# Minibinder variants against cell division protein FtsE

The target is cell division protein FtsE from Lactobacillales.

Target sequence: MIDVRKVSKIYKGNIQALKNINFSIEQGEFVYVIGASGAGKSTLLKLLYREEEQTSGSIKMGNTFVDRINHKQLYLLRRQLGVVMQKDLFLSQRSVFENVAVCVEAVSGANDSEVTVRTKDALDVAGILNKSGRKVNELSIGQQKRVAIARAIVNHPSIVIADEPTANLDSKAALEIMKLFFKINSMGTTVIMATHDSTMVNTVRERVLELRHGVLIRDEQDGGYTRYPDNKDVYIW

Starting binder sequence: MRDQFETIEEFAEFALDRIDEMGEEYLLRRSAVRRMKEMVEKALAERDDDALEFAFSYFQQILLGVPPPER

Predicted starting complex, target first:
Amino acid sequence: MIDVRKVSKIYKGNIQALKNINFSIEQGEFVYVIGASGAGKSTLLKLLYREEEQTSGSIKMGNTFVDRINHKQLYLLRRQLGVVMQKDLFLSQRSVFENVAVCVEAVSGANDSEVTVRTKDALDVAGILNKSGRKVNELSIGQQKRVAIARAIVNHPSIVIADEPTANLDSKAALEIMKLFFKINSMGTTVIMATHDSTMVNTVRERVLELRHGVLIRDEQDGGYTRYPDNKDVYIW
Amino acid sequence: MRDQFETIEEFAEFALDRIDEMGEEYLLRRSAVRRMKEMVEKALAERDDDALEFAFSYFQQILLGVPPPER
């Protein structure tokens, strides 16, 4: 469960990025975070994985208050999270396997057998196992996104946060990546996705958190990209 | 982030210190920390600002996907 209460974020120069945000997310939900550029989407996600700290209010994830942990306890928060960025960084001359395995190898106590099994399982879930030996720079952008998703899930997080994960993809590739996120969600993982893909939000309805100028203006189950269809979405054959 | 420092050496020192600090925060294996520091050290030895910034950004992104610490 995620619980956000009265959260505001003010940057230097009195730039108020978020204004009194309130919402709760239950385990296993799929939630879109939508809004125009500059509405506060990325700021909100950065607060959730503690890249930024809120100016006021409280954020709770599971039994952990994000704002009350010190640097030495930050791992308690981050062990619950997998994060997928708009631009994923890879060692592009290294294999797909190596780029996911690094996250397992970093874990204290993991042996070589564990690394191999966990890495291959994540690649299989992401639908990219058949390319495990290929260099990442040989892959399409959509295939690289599958590697990033495998990397995000390899250690079994309870929450996946995705920041514009399909922004650089054509519509066919974007659909395939969204199907993968829905698959991960169906396995019990909470998914929080910032997106401006109105077609996807309108086609596959889930909970919508809409931001405008740092204010949460809509929290709607099975919501569309807009609260009401605009004229361009009216029946046109 | 590189542009926040006057010299490549200043950024490299910051990056190496931060990698050590985050390695403790995430309870990473010492070998994983060493590998990331080696990427920074290589970029510095080659005086490659772009490679240095990449190494640090890559490390930060990898940490967002790193498994829960065990103990």

All structures and outcomes here are computed predictions, judged at the binding interface, and none is measured.

## Q61G and R71Q

The first step combines Q61G in binder helix 3 with R71Q at the C-terminus, and ranks lower than the start. The variant cannot be placed reliably on the target. Q61 originally lies against target M85, D88 and L89 and hydrogen-bonds to R151 and the K87 and L89 backbone, whereas binder R71 has no lasting contact. Q61G is thus the likelier cause, though it is not isolated. The start remains the parent sequence.

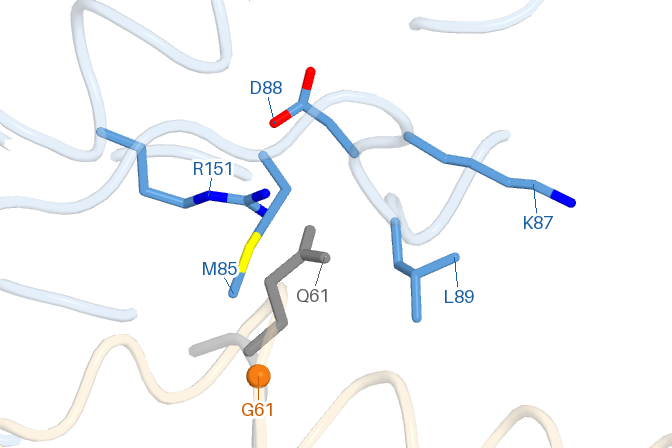
Q61G laid onto the parent pose, with the old side chain gray, the new residue orange, and target M85, K87, D88, L89 and R151 blue. These views use one predicted model apiece and draw its polar contacts as dashes; the discussion ignores those that don't recur across predictions.

## R29L

R29L, in the loop after binder helix 1, is predicted to be harmful and is dropped. The arginine touches target E105 and hydrogen-bonds to the backbone of E105 and A110. A leucine side chain cannot donate such bonds, a plausible cause, although the variant's placement is uncertain.

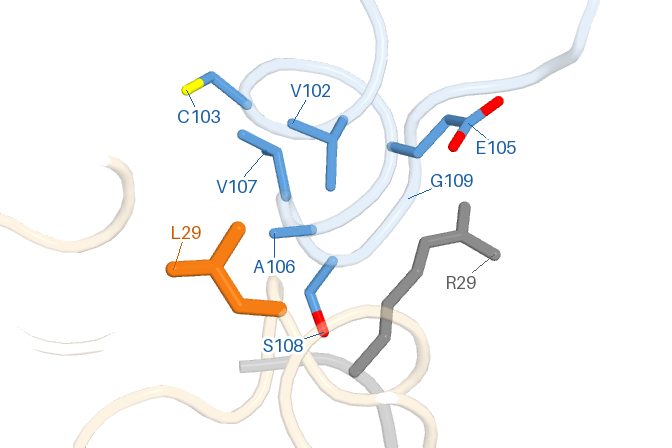
R29L laid onto the parent pose, near target E105, A106, V107 and S108.

## G65N

G65N, at the end of binder helix 3, ranks far higher. Glycine offers only a backbone hydrogen bond to target N155. Asparagine keeps it, bonds to the target V83 backbone and rests against A152, apparently filling unused space with a well-matched amide. Binder E25 also gains a hydrogen bond to target Y75, and binder L27 a backbone bond to target S108. G65N enters the parent sequence.

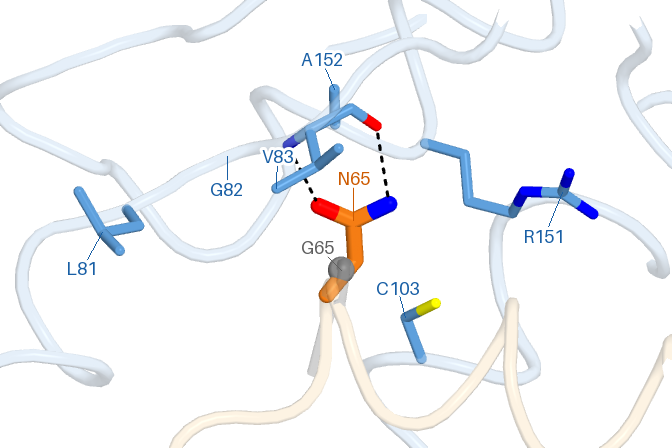
G65N with target V83, C103, R151 and A152.

## A32G

In binder helix 2, A32G is computed to be strongly unfavorable and is discarded. The alanine methyl group sits against target A106, and without it no dependable binding geometry emerges. Glycine may both remove this hydrophobic contact and loosen the helix.

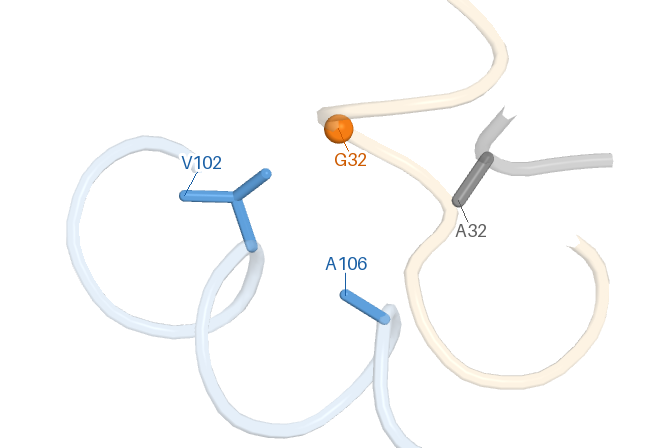
A32G laid onto the parent pose, beside target V102 and A106.

## Q61N

Q61N is predicted to be harmless, ranking about level with the parent sequence, which keeps Q61. The shorter amide gives up target M85 and K87, but hydrogen-bonds to D88, R151 and the L89 backbone. This target loop seems to accommodate either amide.

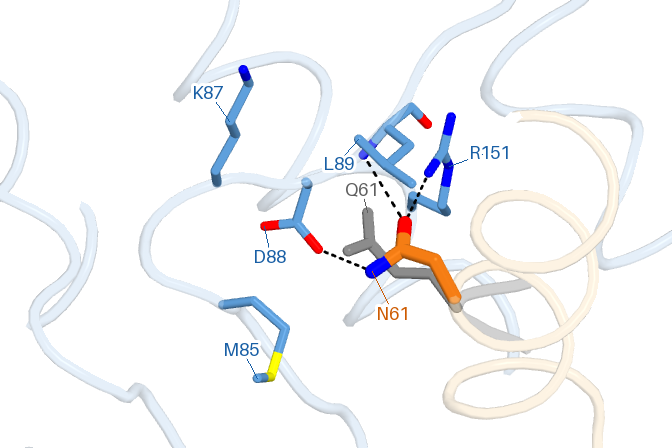
Q61N with target M85, K87, D88, L89 and R151.

## Y26L

Y26L, in binder helix 1, is predicted to destabilize the complex greatly and is not kept. Tyrosine leans on target Y75 and hydrogen-bonds to R78, while leucine touches target L74 and R78 without that bond. Binder E25 also moves from target Y75 to H71. The aromatic ring, its hydroxyl or both appear important.

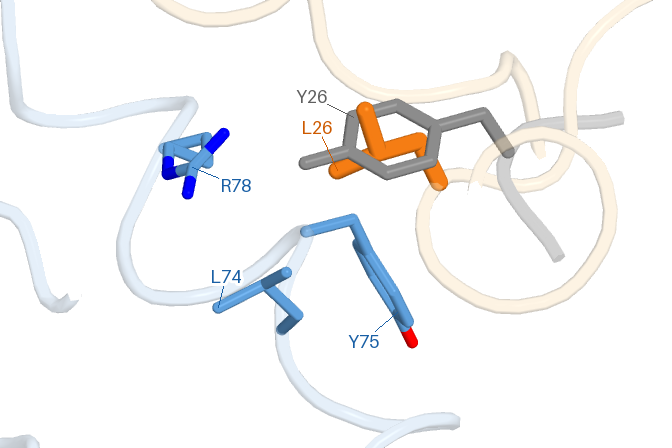
Y26L with target L74, Y75 and R78.

## M39V

Predicted affinity is lower with M39V in binder helix 2, so methionine stays. M39 reaches target L91, whereas valine finds no consistent partner, and binder F54 loses its contact with L91 too. The short, branched side chain probably cannot span the gap.

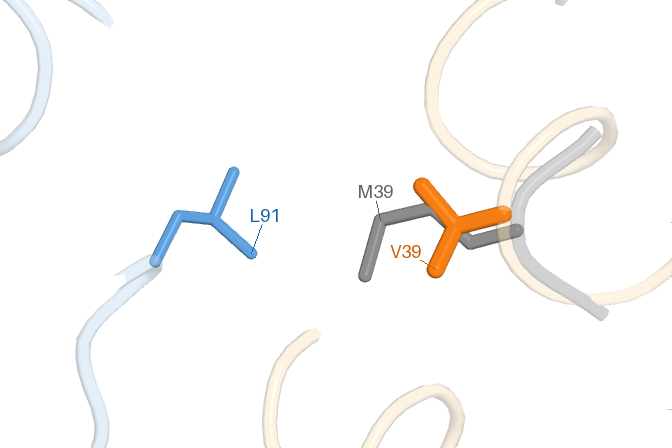
M39V with target L91.

## F54L and Q61H

This step pairs F54L and Q61H in binder helix 3 and ranks far lower, so neither is kept. F54 covers target L89 and L91, but leucine only grazes L89. Histidine retains contact with target M85 and L89 and the bond to R151, yet loses the bonds to the K87 and L89 backbone. Both mutations may loosen the hold on this target loop, and this step alone cannot separate them.

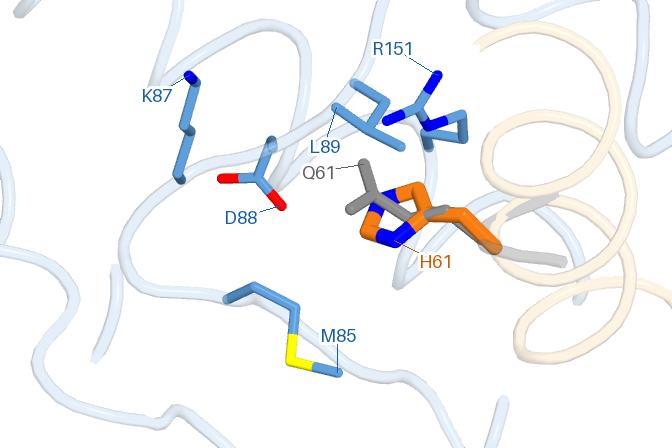
Q61H with target M85, K87, D88, L89 and R151.

## Y58F

Y58F, in binder helix 3, is computed to be neutral, and the parent sequence is unchanged. Either ring lies against target L89, F90 and L91, suggesting that the hydroxyl adds little. Binder Q61 loses its bond to target R151 at no evident cost.

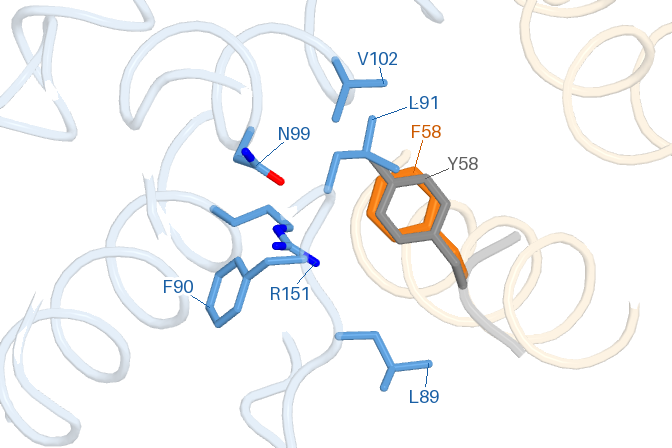
Y58F with target L89, F90, L91 and R151.

## R71Y

R71Y leaves the ranking about the same and is not adopted. The binder's terminal arginine only brushes target Y75, and tyrosine settles against target K72 instead. A contact at a presumably mobile chain end may be worth little.

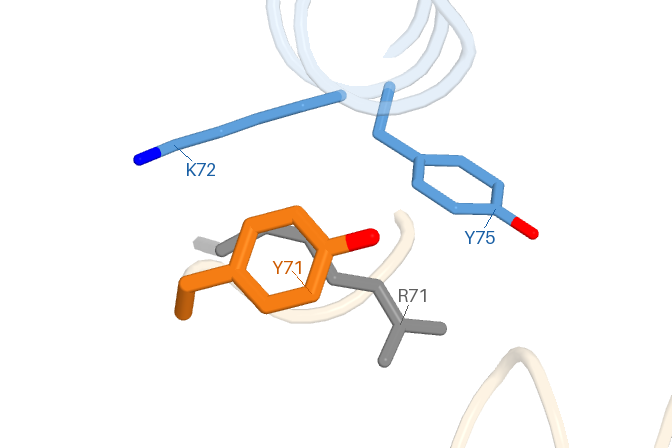
R71Y with target K72 and Y75.

## Q61M

Q61M is predicted to be harmful and is set aside. Methionine touches target L89 and R151 but forms none of glutamine's hydrogen bonds, and neighboring binder I62 loses contact with target V102 and R151. Since asparagine is tolerated, hydrogen bonding to the target loop seems to matter more than length.

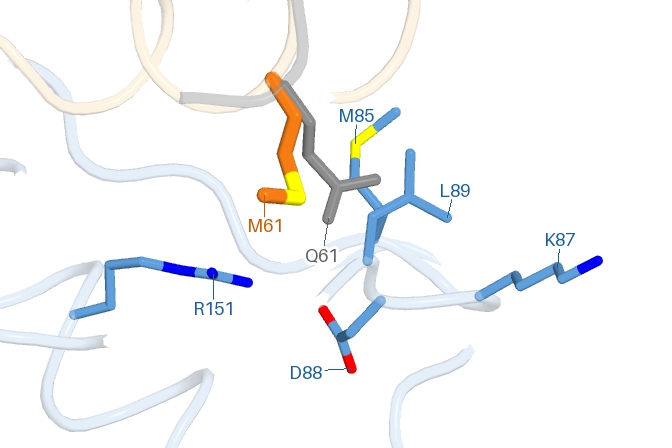
Q61M with target M85, K87, D88, L89 and R151.

## F54L

On its own, F54L ranks lower, and phenylalanine is retained. Leucine still meets target L89 but no longer L91, so the larger ring probably serves to bridge them. The drop is smaller than with F54L and Q61H together, implying that histidine adds a penalty in that pair.

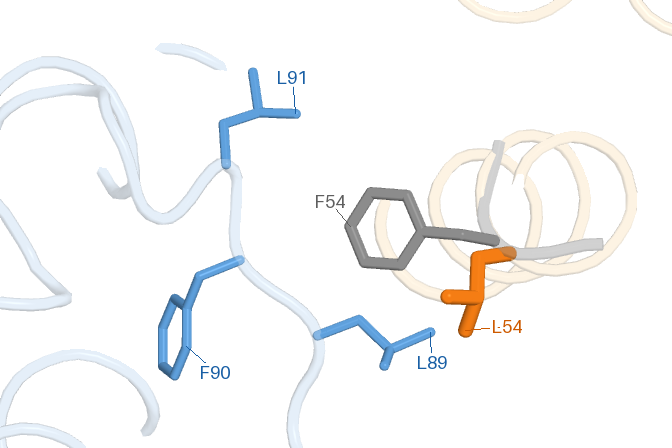
F54L with target L89, F90 and L91.

## P67K

P67K, in the binder's C-terminal loop, is predicted to be helpful and joins the parent sequence. Lysine keeps proline's contacts with target R79 and N155, loses V107, and brings a positive charge close to that of R79. These contacts do not explain the gain. A shift elsewhere may contribute: binder Y26 gains contact with target L74 and R78, while binder E25 trades target Y75 for H71.

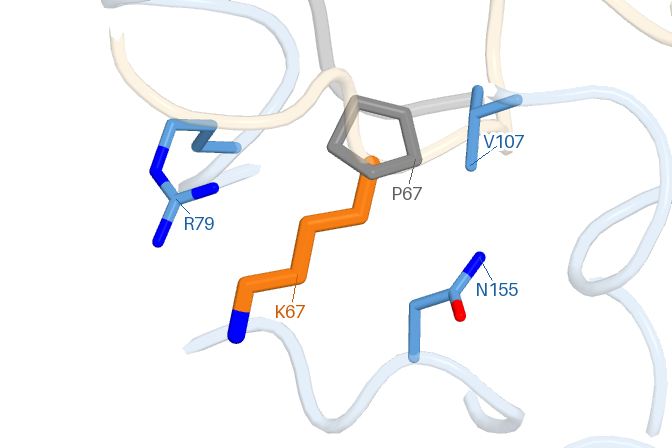
P67K with target R79, V107 and N155.

## N65Q

N65Q is computed to be unfavorable, so asparagine stays. Glutamine preserves the bonds to target V83 and N155 and the contacts with C103 and A152, leaving no obvious local loss. Its extra methylene may displace neighbors, as binder I62, P68 and E70 lose contacts with target V102, R78 and R79, respectively.

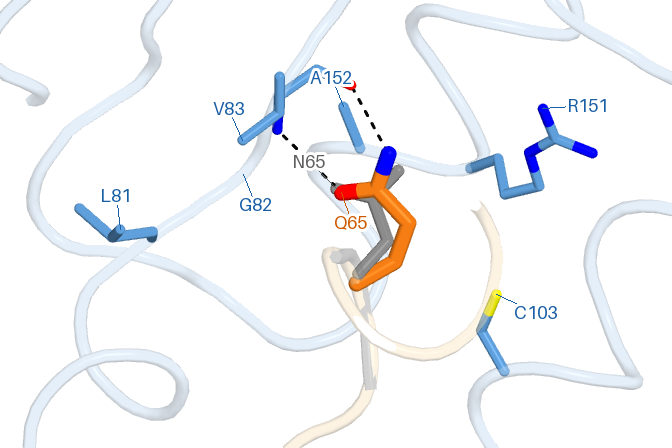
N65Q with target V83, C103, R151 and A152.

## A32F and R35E

Together, A32F and R35E in binder helix 2 are predicted to stabilize the complex, and both are carried forward. Phenylalanine extends alanine's hydrophobic contact with target A106 to include V102. The charge reversal at binder position 35 exchanges a salt bridge to target E105 for one to R94. Either mutation or both could account for the gain.

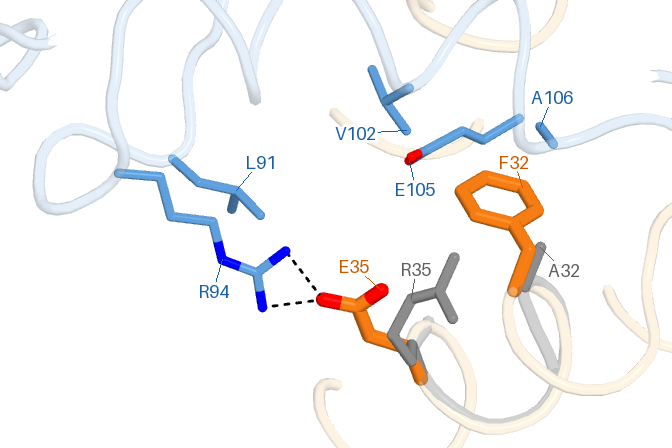
A32F and R35E with target R94, V102, E105 and A106.

## The resulting design

The best design carries A32F, R35E, G65N and P67K. It ranks far higher than the start, and its interface is predicted with confidence.

Final binder sequence: MRDQFETIEEFAEFALDRIDEMGEEYLLRRSFVREMKEMVEKALAERDDDALEFAFSYFQQILLNVKPPER

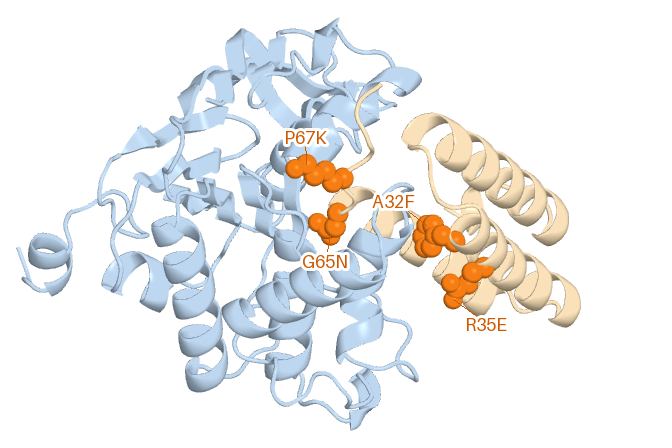
The final complex, with the target pale blue, the binder pale orange and side chains that differ from the start as orange spheres.

## What the predictions favor

Against target L89, F90 and L91, the predictions favor large hydrophobic binder side chains: phenylalanine at 54, tyrosine or phenylalanine at 58, and methionine at 39. They also favor polar groups that bond to the target backbone, namely arginine at binder 29, glutamine or asparagine at 61, and especially asparagine at 65. Binder Y26 suits target Y75 and R78.

Binder F32 and E35 are favored as a pair, the ring facing target V102 and A106 and the acid facing R94. Lysine outranks proline at binder 67 for unclear reasons, while position 71 accepts arginine or tyrosine.

The binder changes to avoid, by these predictions, are glycine at 32, leucine at 26, 29 or 54, valine at 39, and glycine or glutamine at 65. At 61, methionine is disfavored, and probably histidine and glycine as well.